# Substitutions in a minibinder against NADH:ubiquinone oxidoreductase

The target was NADH:ubiquinone oxidoreductase from Chromatiaceae, or possibly one domain of it.

Target sequence: MRKLAALVLLVISAPLTGNNDGLIDDFNDESSSSRLGTDWRLVTDRVMGGVSDARMQRRSVDGQRALCLSGAVSLENNGGFVQINLDLSRSGLLDASAFDGVRLVARGNDAEYNVHLKTPATRLPWQSYRATMTAGPAWQEHRLPFASFHPHRLVPALDPARLKRLGIVAIGRAMSADICIAEIGFYQDPPAQ

Starting binder: SDEELERDIQDTFEQIAAVEEDSDEFKELLDELADFLRELYYRQYGVPSDHMTNLQIIGHFFF

Structure prediction before any mutation:
């Protein structure tokens, strides 16, 4: 009698980072890649004919390794943004539905910055889900609930199971950009005590 | 289709971010983006955008 070899189907859910801590990047491993295997990019309104100028630099600031966005946002030529952004998967989408929002450790110049999320519903370059934070001069943790990410120029609410890209964005007015990120990822609220 | 136009707009935007600023390809891609955005403008408003420069049509949608 032939025994059928047991086919062991290893069904692995695609977790956020291959573990449960929700970390995307802490900039500590000298790698240019995030823990998701994707790379941060600098994008300015020069991609639409604007004249804003910016740099993306890895720096150590007050003993924290960080990724920093610095520059000047200009409204000339109908521009008005600079950003750093990160694809959240090499070839697909990230399911962050186990988490309650985006968490980052940041410092900056007291200016307001957006965090943008892209999903398959954001089909056009100006569409995003947007939350805001003010980056003060000291390192501070910011927790941005998924519910605080409001659709900009699209209708569907954010689906945190289908995340495509994350951006840190200075947009919409002439301003100096000066913000550093020491950690970025997702968070879960603690269980009720 | 509207989905094709949206994809063309997004793909052109991504290509512009990947090419050398001020190259011939960069300038051609900006013109292509403006052409797609004029088509989108016509679909949304029912009128031509020929009173707008390429920078004006691009800026109309991005802000």
């Amino acid at each position: 009698m032939r025994k059928l070899a047991a086919l062991v189907l290893l069904v692995i859910s695609a977790p956020l980072t291959g573990n449960n801590d929700g970390l995307i990047d802490d900039f500590n491993d000298e790698s240019s890649s995030s823990r998701l295997g994707t790379d941060w990019r600098l994008v300015t309104d020069r991609v639409m004919g604007g004249v804003s100028d910016a740099r993306m630099q890895r720096r150590s600031v007050d003993g924290q390794r960080a990724l920093c966005l610095s520059g000047a946002v200009s409204l000339e030529n109908n521009g008005g943004f600079v950003q750093i952004n990160l694809d959240l998967s090499r070839s697909g989408l990230l399911d962050a539905s186990a988490f309650d929002g985006v968490r980052l450790v940041a410092r900056g110049n007291d200016a307001e910055y957006n965090v943008h999320l892209k999903t398959p519903a954001t089909r056009l370059p100006w569409q995003s889900y947007r939350a805001t934070m003010t980056a003060g001069p000291a390192w501070q943790e910011h927790r941005l609930p998924f519910a605080s990410f409001h659709p900009h120029r699209l209708v569907p609410a954010l689906d945190p199971a289908r995340l495509k890209r994350l951006g840190i964005v200075a947009i919409g007015r002439a301003m100096s950009a000066d913000i550093c990120i020491a950690e970025i990822g997702f968070y879960q609220d603690p269980p009720a005590q | 289709s509207d989905e094709e136009l949206e994809r063309d707009i997004q793909d052109t935007f991504e290509q512009i971010a990947a090419v050398e600023e001020d190259s011939d390809e960069f300038k051609e891609l900006l013109d292509e983006l403006a052409d797609f955005l004029r088509e989108l403008y016509y679909r949304q408003y029912g009128v031509p955008s020929d009173h707008m420069t390429n920078l004006q049509i691009i800026g109309h949608f991005f802000f």

All structures and outcomes described here were computed from models of the binding interface, and none was measured.

## F61R

Checked in silico, the binder substitution F61R looked like a large downgrade. F61 had rested against the target's W126 and made a backbone hydrogen bond to target R153. The mutant could not be placed reliably, which suggested that a flexible, charged side chain was a poor substitute for a ring beside tryptophan. The starting design remained the baseline.

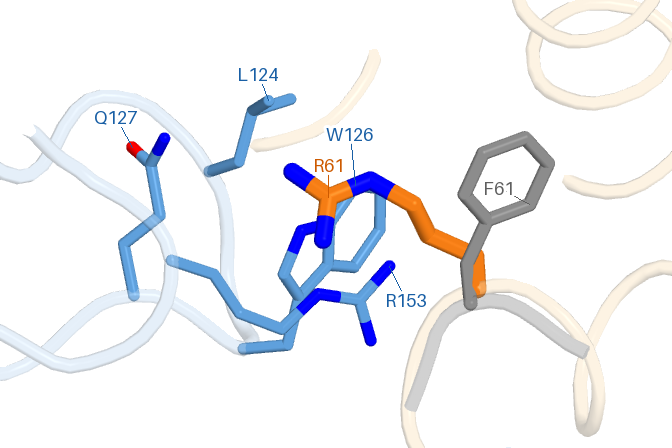
F61R laid onto the earlier pose, with the old side chain gray, the new one orange, and target L124, W126, Q127 and R153 blue. The close-ups each come from a single predicted structure, whose polar contacts are dashed; a bond that most other predictions lack is treated as absent in the text.

## F62I

F62I was predicted to weaken binding. The binder's F62 had bridged target M48, P125 and W126, whereas the mutant had no dependable bound model. Isoleucine is also hydrophobic, so the size and flat shape of the ring probably mattered. F62 was kept.

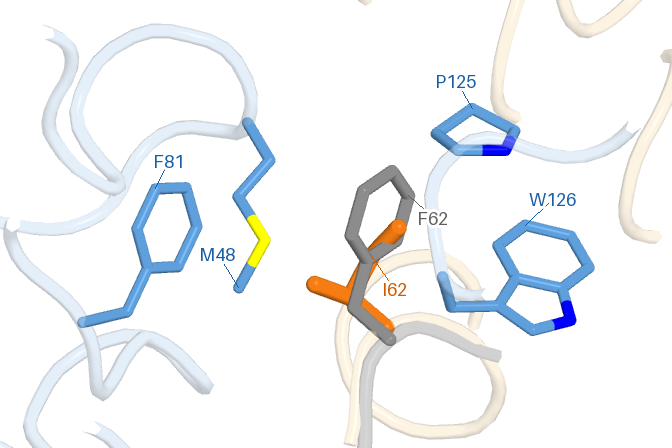
F62I with target M48, F81, P125 and W126.

## I58M

Relative to the baseline, I58M greatly improved predicted binding. Both side chains lay against target M48, but the binder's L55 gained a backbone hydrogen bond to target N78. Unbranched, flexible methionine may have let the binder's third helix settle more comfortably against the target. This mutant became the baseline.

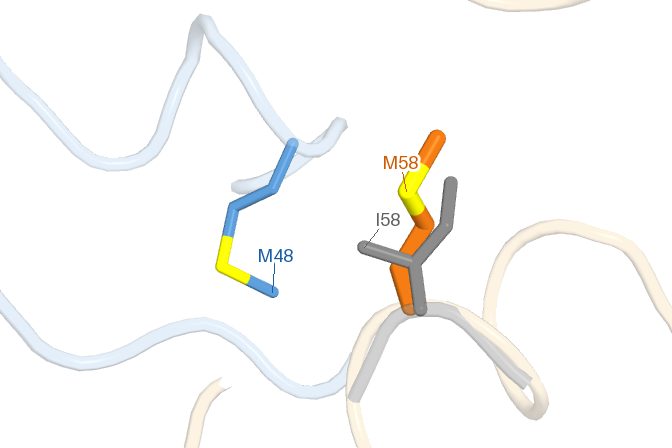
I58M beside target M48.

## E14I

In the computed comparison, E14I was a severe setback. E14, on the binder's first helix, had formed salt bridges with R41 and R165 on the target's strands. Isoleucine offered these arginines no countercharge, a likely reason why no convincing complex emerged. The glutamate stayed.

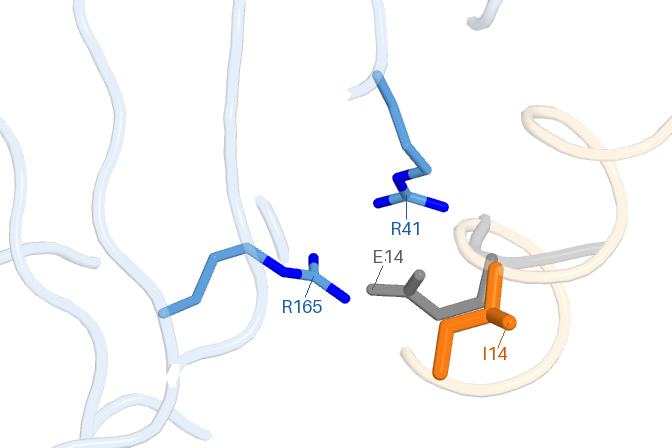
E14I laid onto the earlier pose, with target R41 and R165.

## I9M

By prediction, I9M made binding much weaker and was set aside. I9, on the binder's first helix, had nestled against the target loop at L124, P125 and W126. With methionine, the binder's placement became uncertain. The exchange that had helped at position 58 thus hurt here, perhaps because this loop suited a compact, branched side chain.

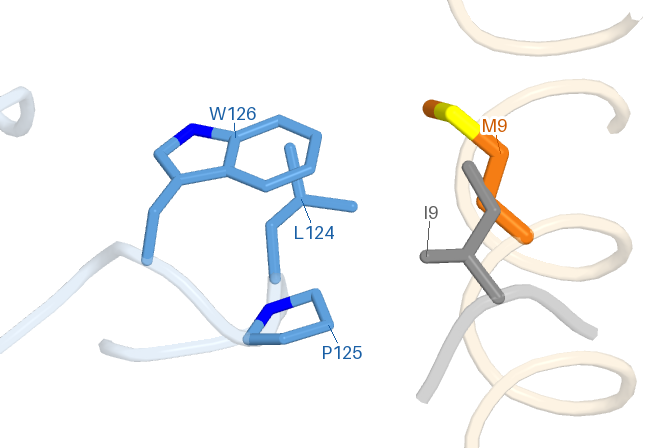
I9M with target L124, P125 and W126.

## F62A

The modelled effect of F62A was to reduce binding. The binder's A62 made a backbone hydrogen bond to target R153 but gave up the ring's packing against M48, P125 and W126. Binder I9 also lost target W126, and binder L55 lost its bond to target N78.

In return, binder E21 gained a salt bridge with target R46, and binder F63 reached target F81 and P125. These adjustments apparently did not make up for the missing ring, and the baseline stood.

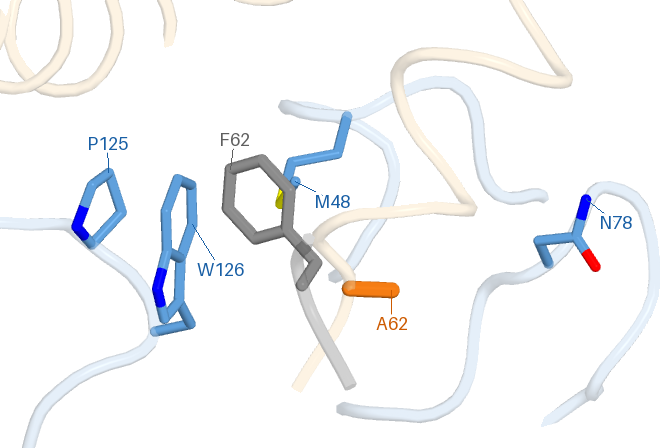
F62A with target M48, N78, P125 and W126.

## F61Y

Tested computationally, F61Y looked about even with the baseline and was not adopted. Tyrosine preserved both the packing against target W126 and the backbone hydrogen bond to target R153. Its ring seemed to do the same work as phenylalanine's, with no evident benefit from the hydroxyl.

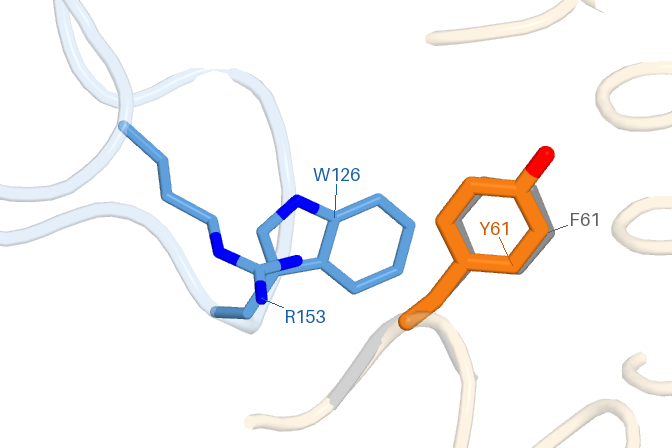
F61Y beside target W126 and R153.

## I9W

Binding was predicted to be far weaker with I9W. Where isoleucine had fitted against target L124, P125 and W126, tryptophan yielded no trustworthy arrangement. Taken with I9M, this suggested a site that selected for shape and had little room for longer or bulkier groups. I9 was retained.

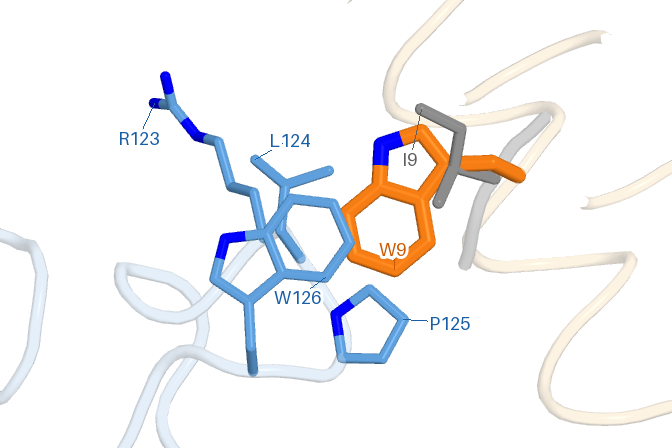
I9W laid onto the earlier pose, with target R123, L124, P125 and W126.

## F61D

Compared with the baseline, F61D sharply reduced computed binding and was dropped. The backbone hydrogen bond to target R153 survived, but the packing against W126 did not. Binder I9 also parted from target W126, and binder F62 from target P125. The backbone bond alone thus appeared insufficient, and the ring may have helped hold neighbouring contacts together.

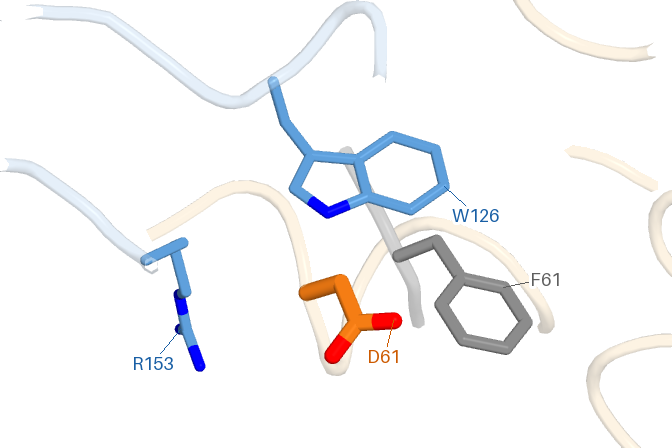
F61D beside target W126 and R153.

## E6R

In silico, E6R looked like a major step down. E6, on the binder's first helix, touched target L124 in the baseline and had also formed a salt bridge with target R123 in the starting design. The mutant had no well-defined bound position, plausibly because the reversed charge repelled R123. E6 was left in place.

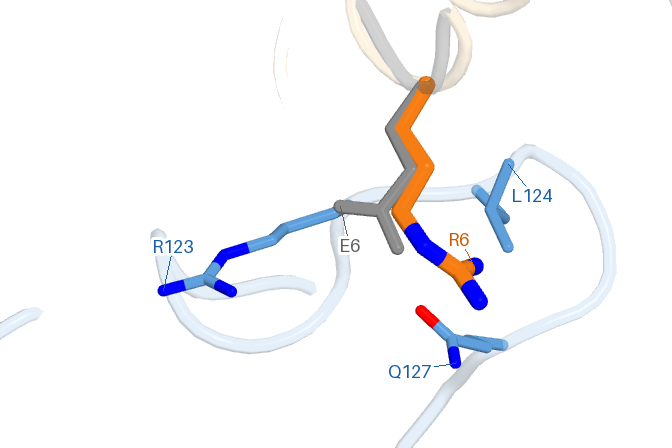
E6R laid onto the earlier pose, with target R123, L124 and Q127.

## F13Y

The prediction for F13Y was stronger binding. Like phenylalanine, tyrosine reached from the binder's first helix to target V47 and P125. Elsewhere, binder E21 gained a salt bridge with target R46, and binder F63 met target F81. No hydrogen bond was identified for the new hydroxyl, so the benefit may have come from a small shift in seating. Y13 joined M58 in the baseline.

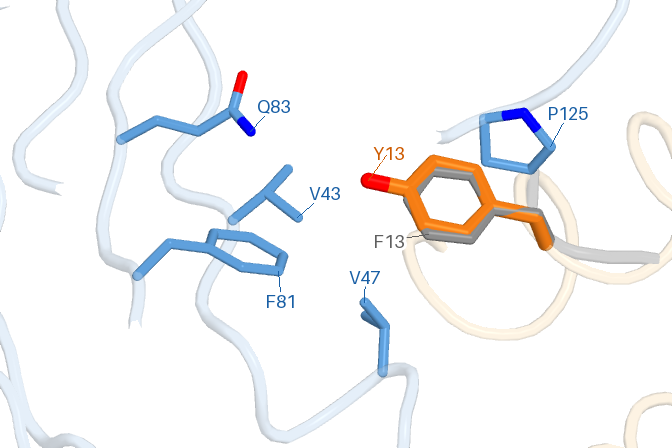
F13Y with target V43, V47, F81, Q83 and P125.

## L55Q

The computed effect of L55Q was to improve binding. Glutamine, on the binder's third helix, kept leucine's packing against target G49 and N77 and the backbone bond to N78. It added hydrogen bonds to the target backbone at M48, G49 and N77, although binder F63 lost contact with M48. A polar side chain probably suited these accessible peptide groups better than a hydrocarbon did. Q55 was carried forward.

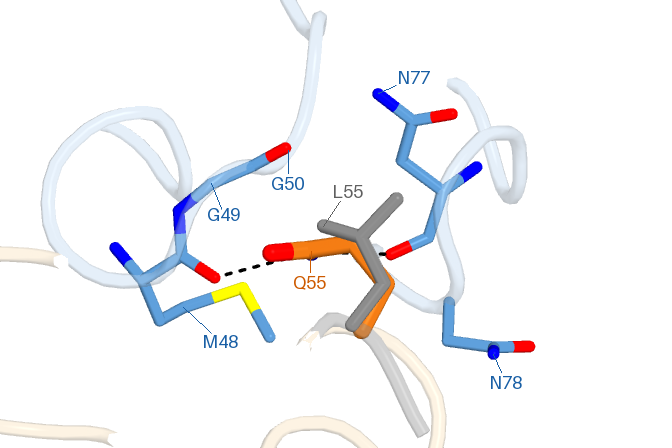
L55Q with target M48, G49, G50, N77 and N78.

## L30R

When modelled, L30R came out roughly level with the baseline. L30, on the binder's second helix, had leaned on target M48. Arginine instead lay along target V47 and G49 and hydrogen-bonded to the backbone of R46. The new contacts seemed to offset the lost one, and leucine was kept.

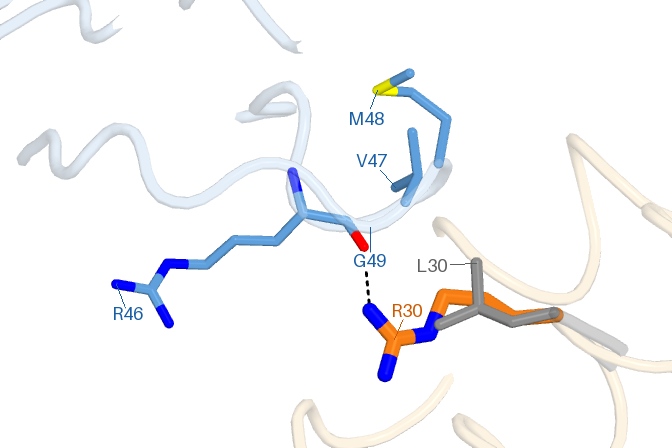
L30R with target R46, V47, M48 and G49.

## Q55N

Q55N was predicted to leave binding much the same. The shorter amide retained packing against target N77 and the backbone bond to N78, but lost the G49 contact and glutamine's hydrogen bonds to the target backbone. Binder E6 also lost a salt bridge with target R123. Q55 stayed, though the tie cast doubt on those hydrogen bonds as the source of its advantage over leucine.

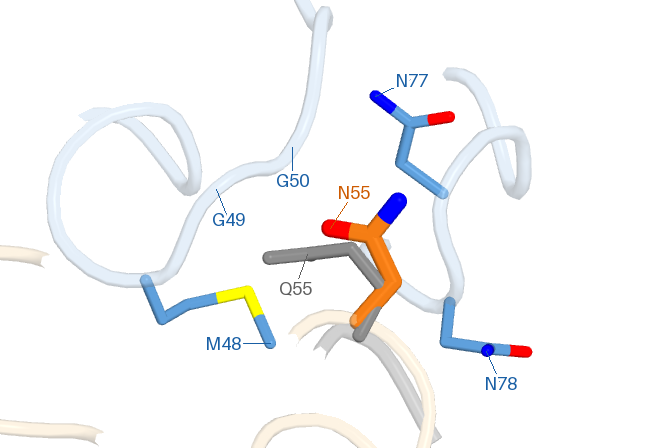
Q55N with target M48, G49, G50, N77 and N78.

## F61Y alongside Y13 and Q55

Against the updated baseline, F61Y again did essentially nothing to predicted binding. Either ring met target W126, and the backbone bond to target R153 persisted. Tolerance for tyrosine therefore held in both backgrounds, and F61 remained.

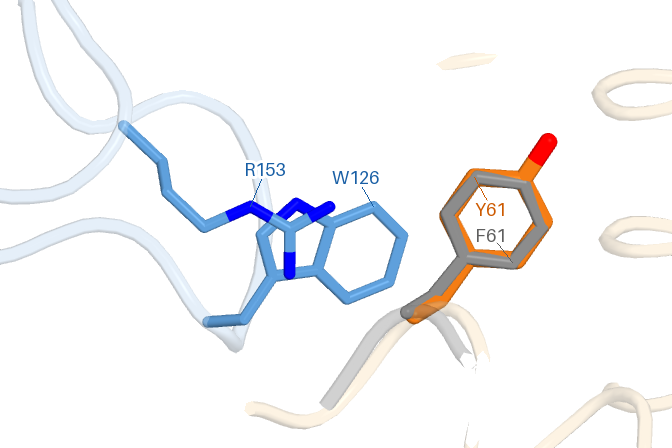
F61Y with target W126 and R153.

## Q55H

Checked by computation, Q55H looked like neither a gain nor a loss and was not taken up. Histidine, like asparagine, kept only the packing against target N77 and the backbone bond to N78. The contacts did not explain why both matched glutamine, but polarity was a property that all three shared and leucine lacked.

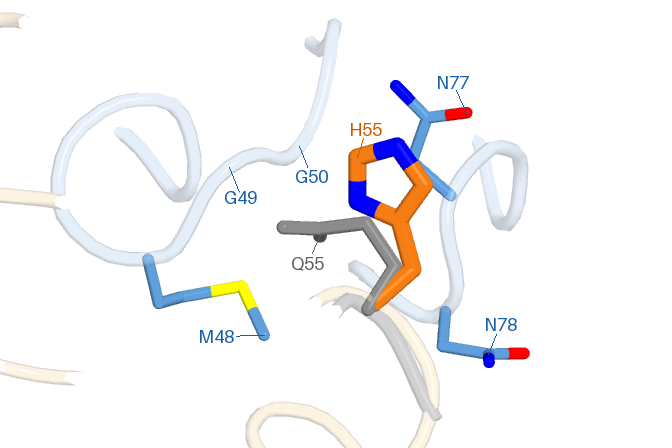
Q55H with target M48, G49, G50, N77 and N78.

## The final design

The best design combined F13Y, L55Q and I58M. Its interface was modelled with confidence, and its predicted binding was far better than that of the starting binder.

Final binder: SDEELERDIQDTYEQIAAVEEDSDEFKELLDELADFLRELYYRQYGVPSDHMTNQQIMGHFFF

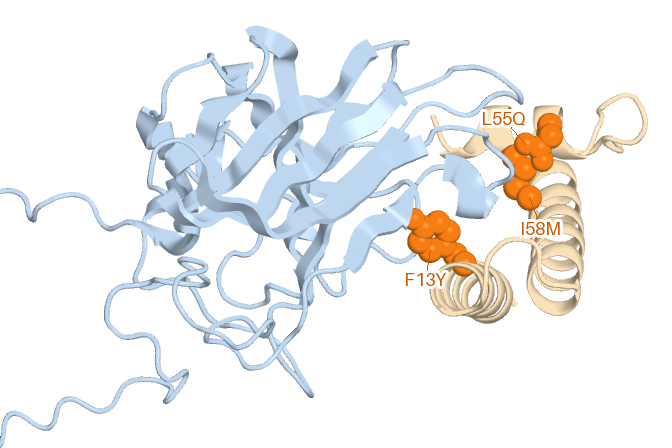
The final complex, with the target pale blue, the binder pale orange, and the side chains changed by F13Y, L55Q and I58M as orange spheres.

## What this target wanted from a binder

The predictions favored closely fitted hydrophobic side chains around two target patches, L124 to W126 and V47 to M48. On the binder, this meant compact isoleucine at 9, phenylalanine or tyrosine at 61, and flexible methionine at 58. Tyrosine at 13 and phenylalanine at 62 spanned both patches.

Around this core, the models preferred glutamates at binder positions 6 and 14, the former facing target R123 and the latter R41 and R165. Binder position 55 did about equally well with polar glutamine, asparagine or histidine, and position 30 accepted leucine or arginine. Binder F63 covered target G79 to F81 and I171 but was never varied, so its requirements remained unknown.

The changes to avoid in the binder, on these predictions, were longer or bulkier side chains at 9, charged residues at 61, smaller aliphatic residues at 62, and removal or reversal of the negative charges facing the target's arginines.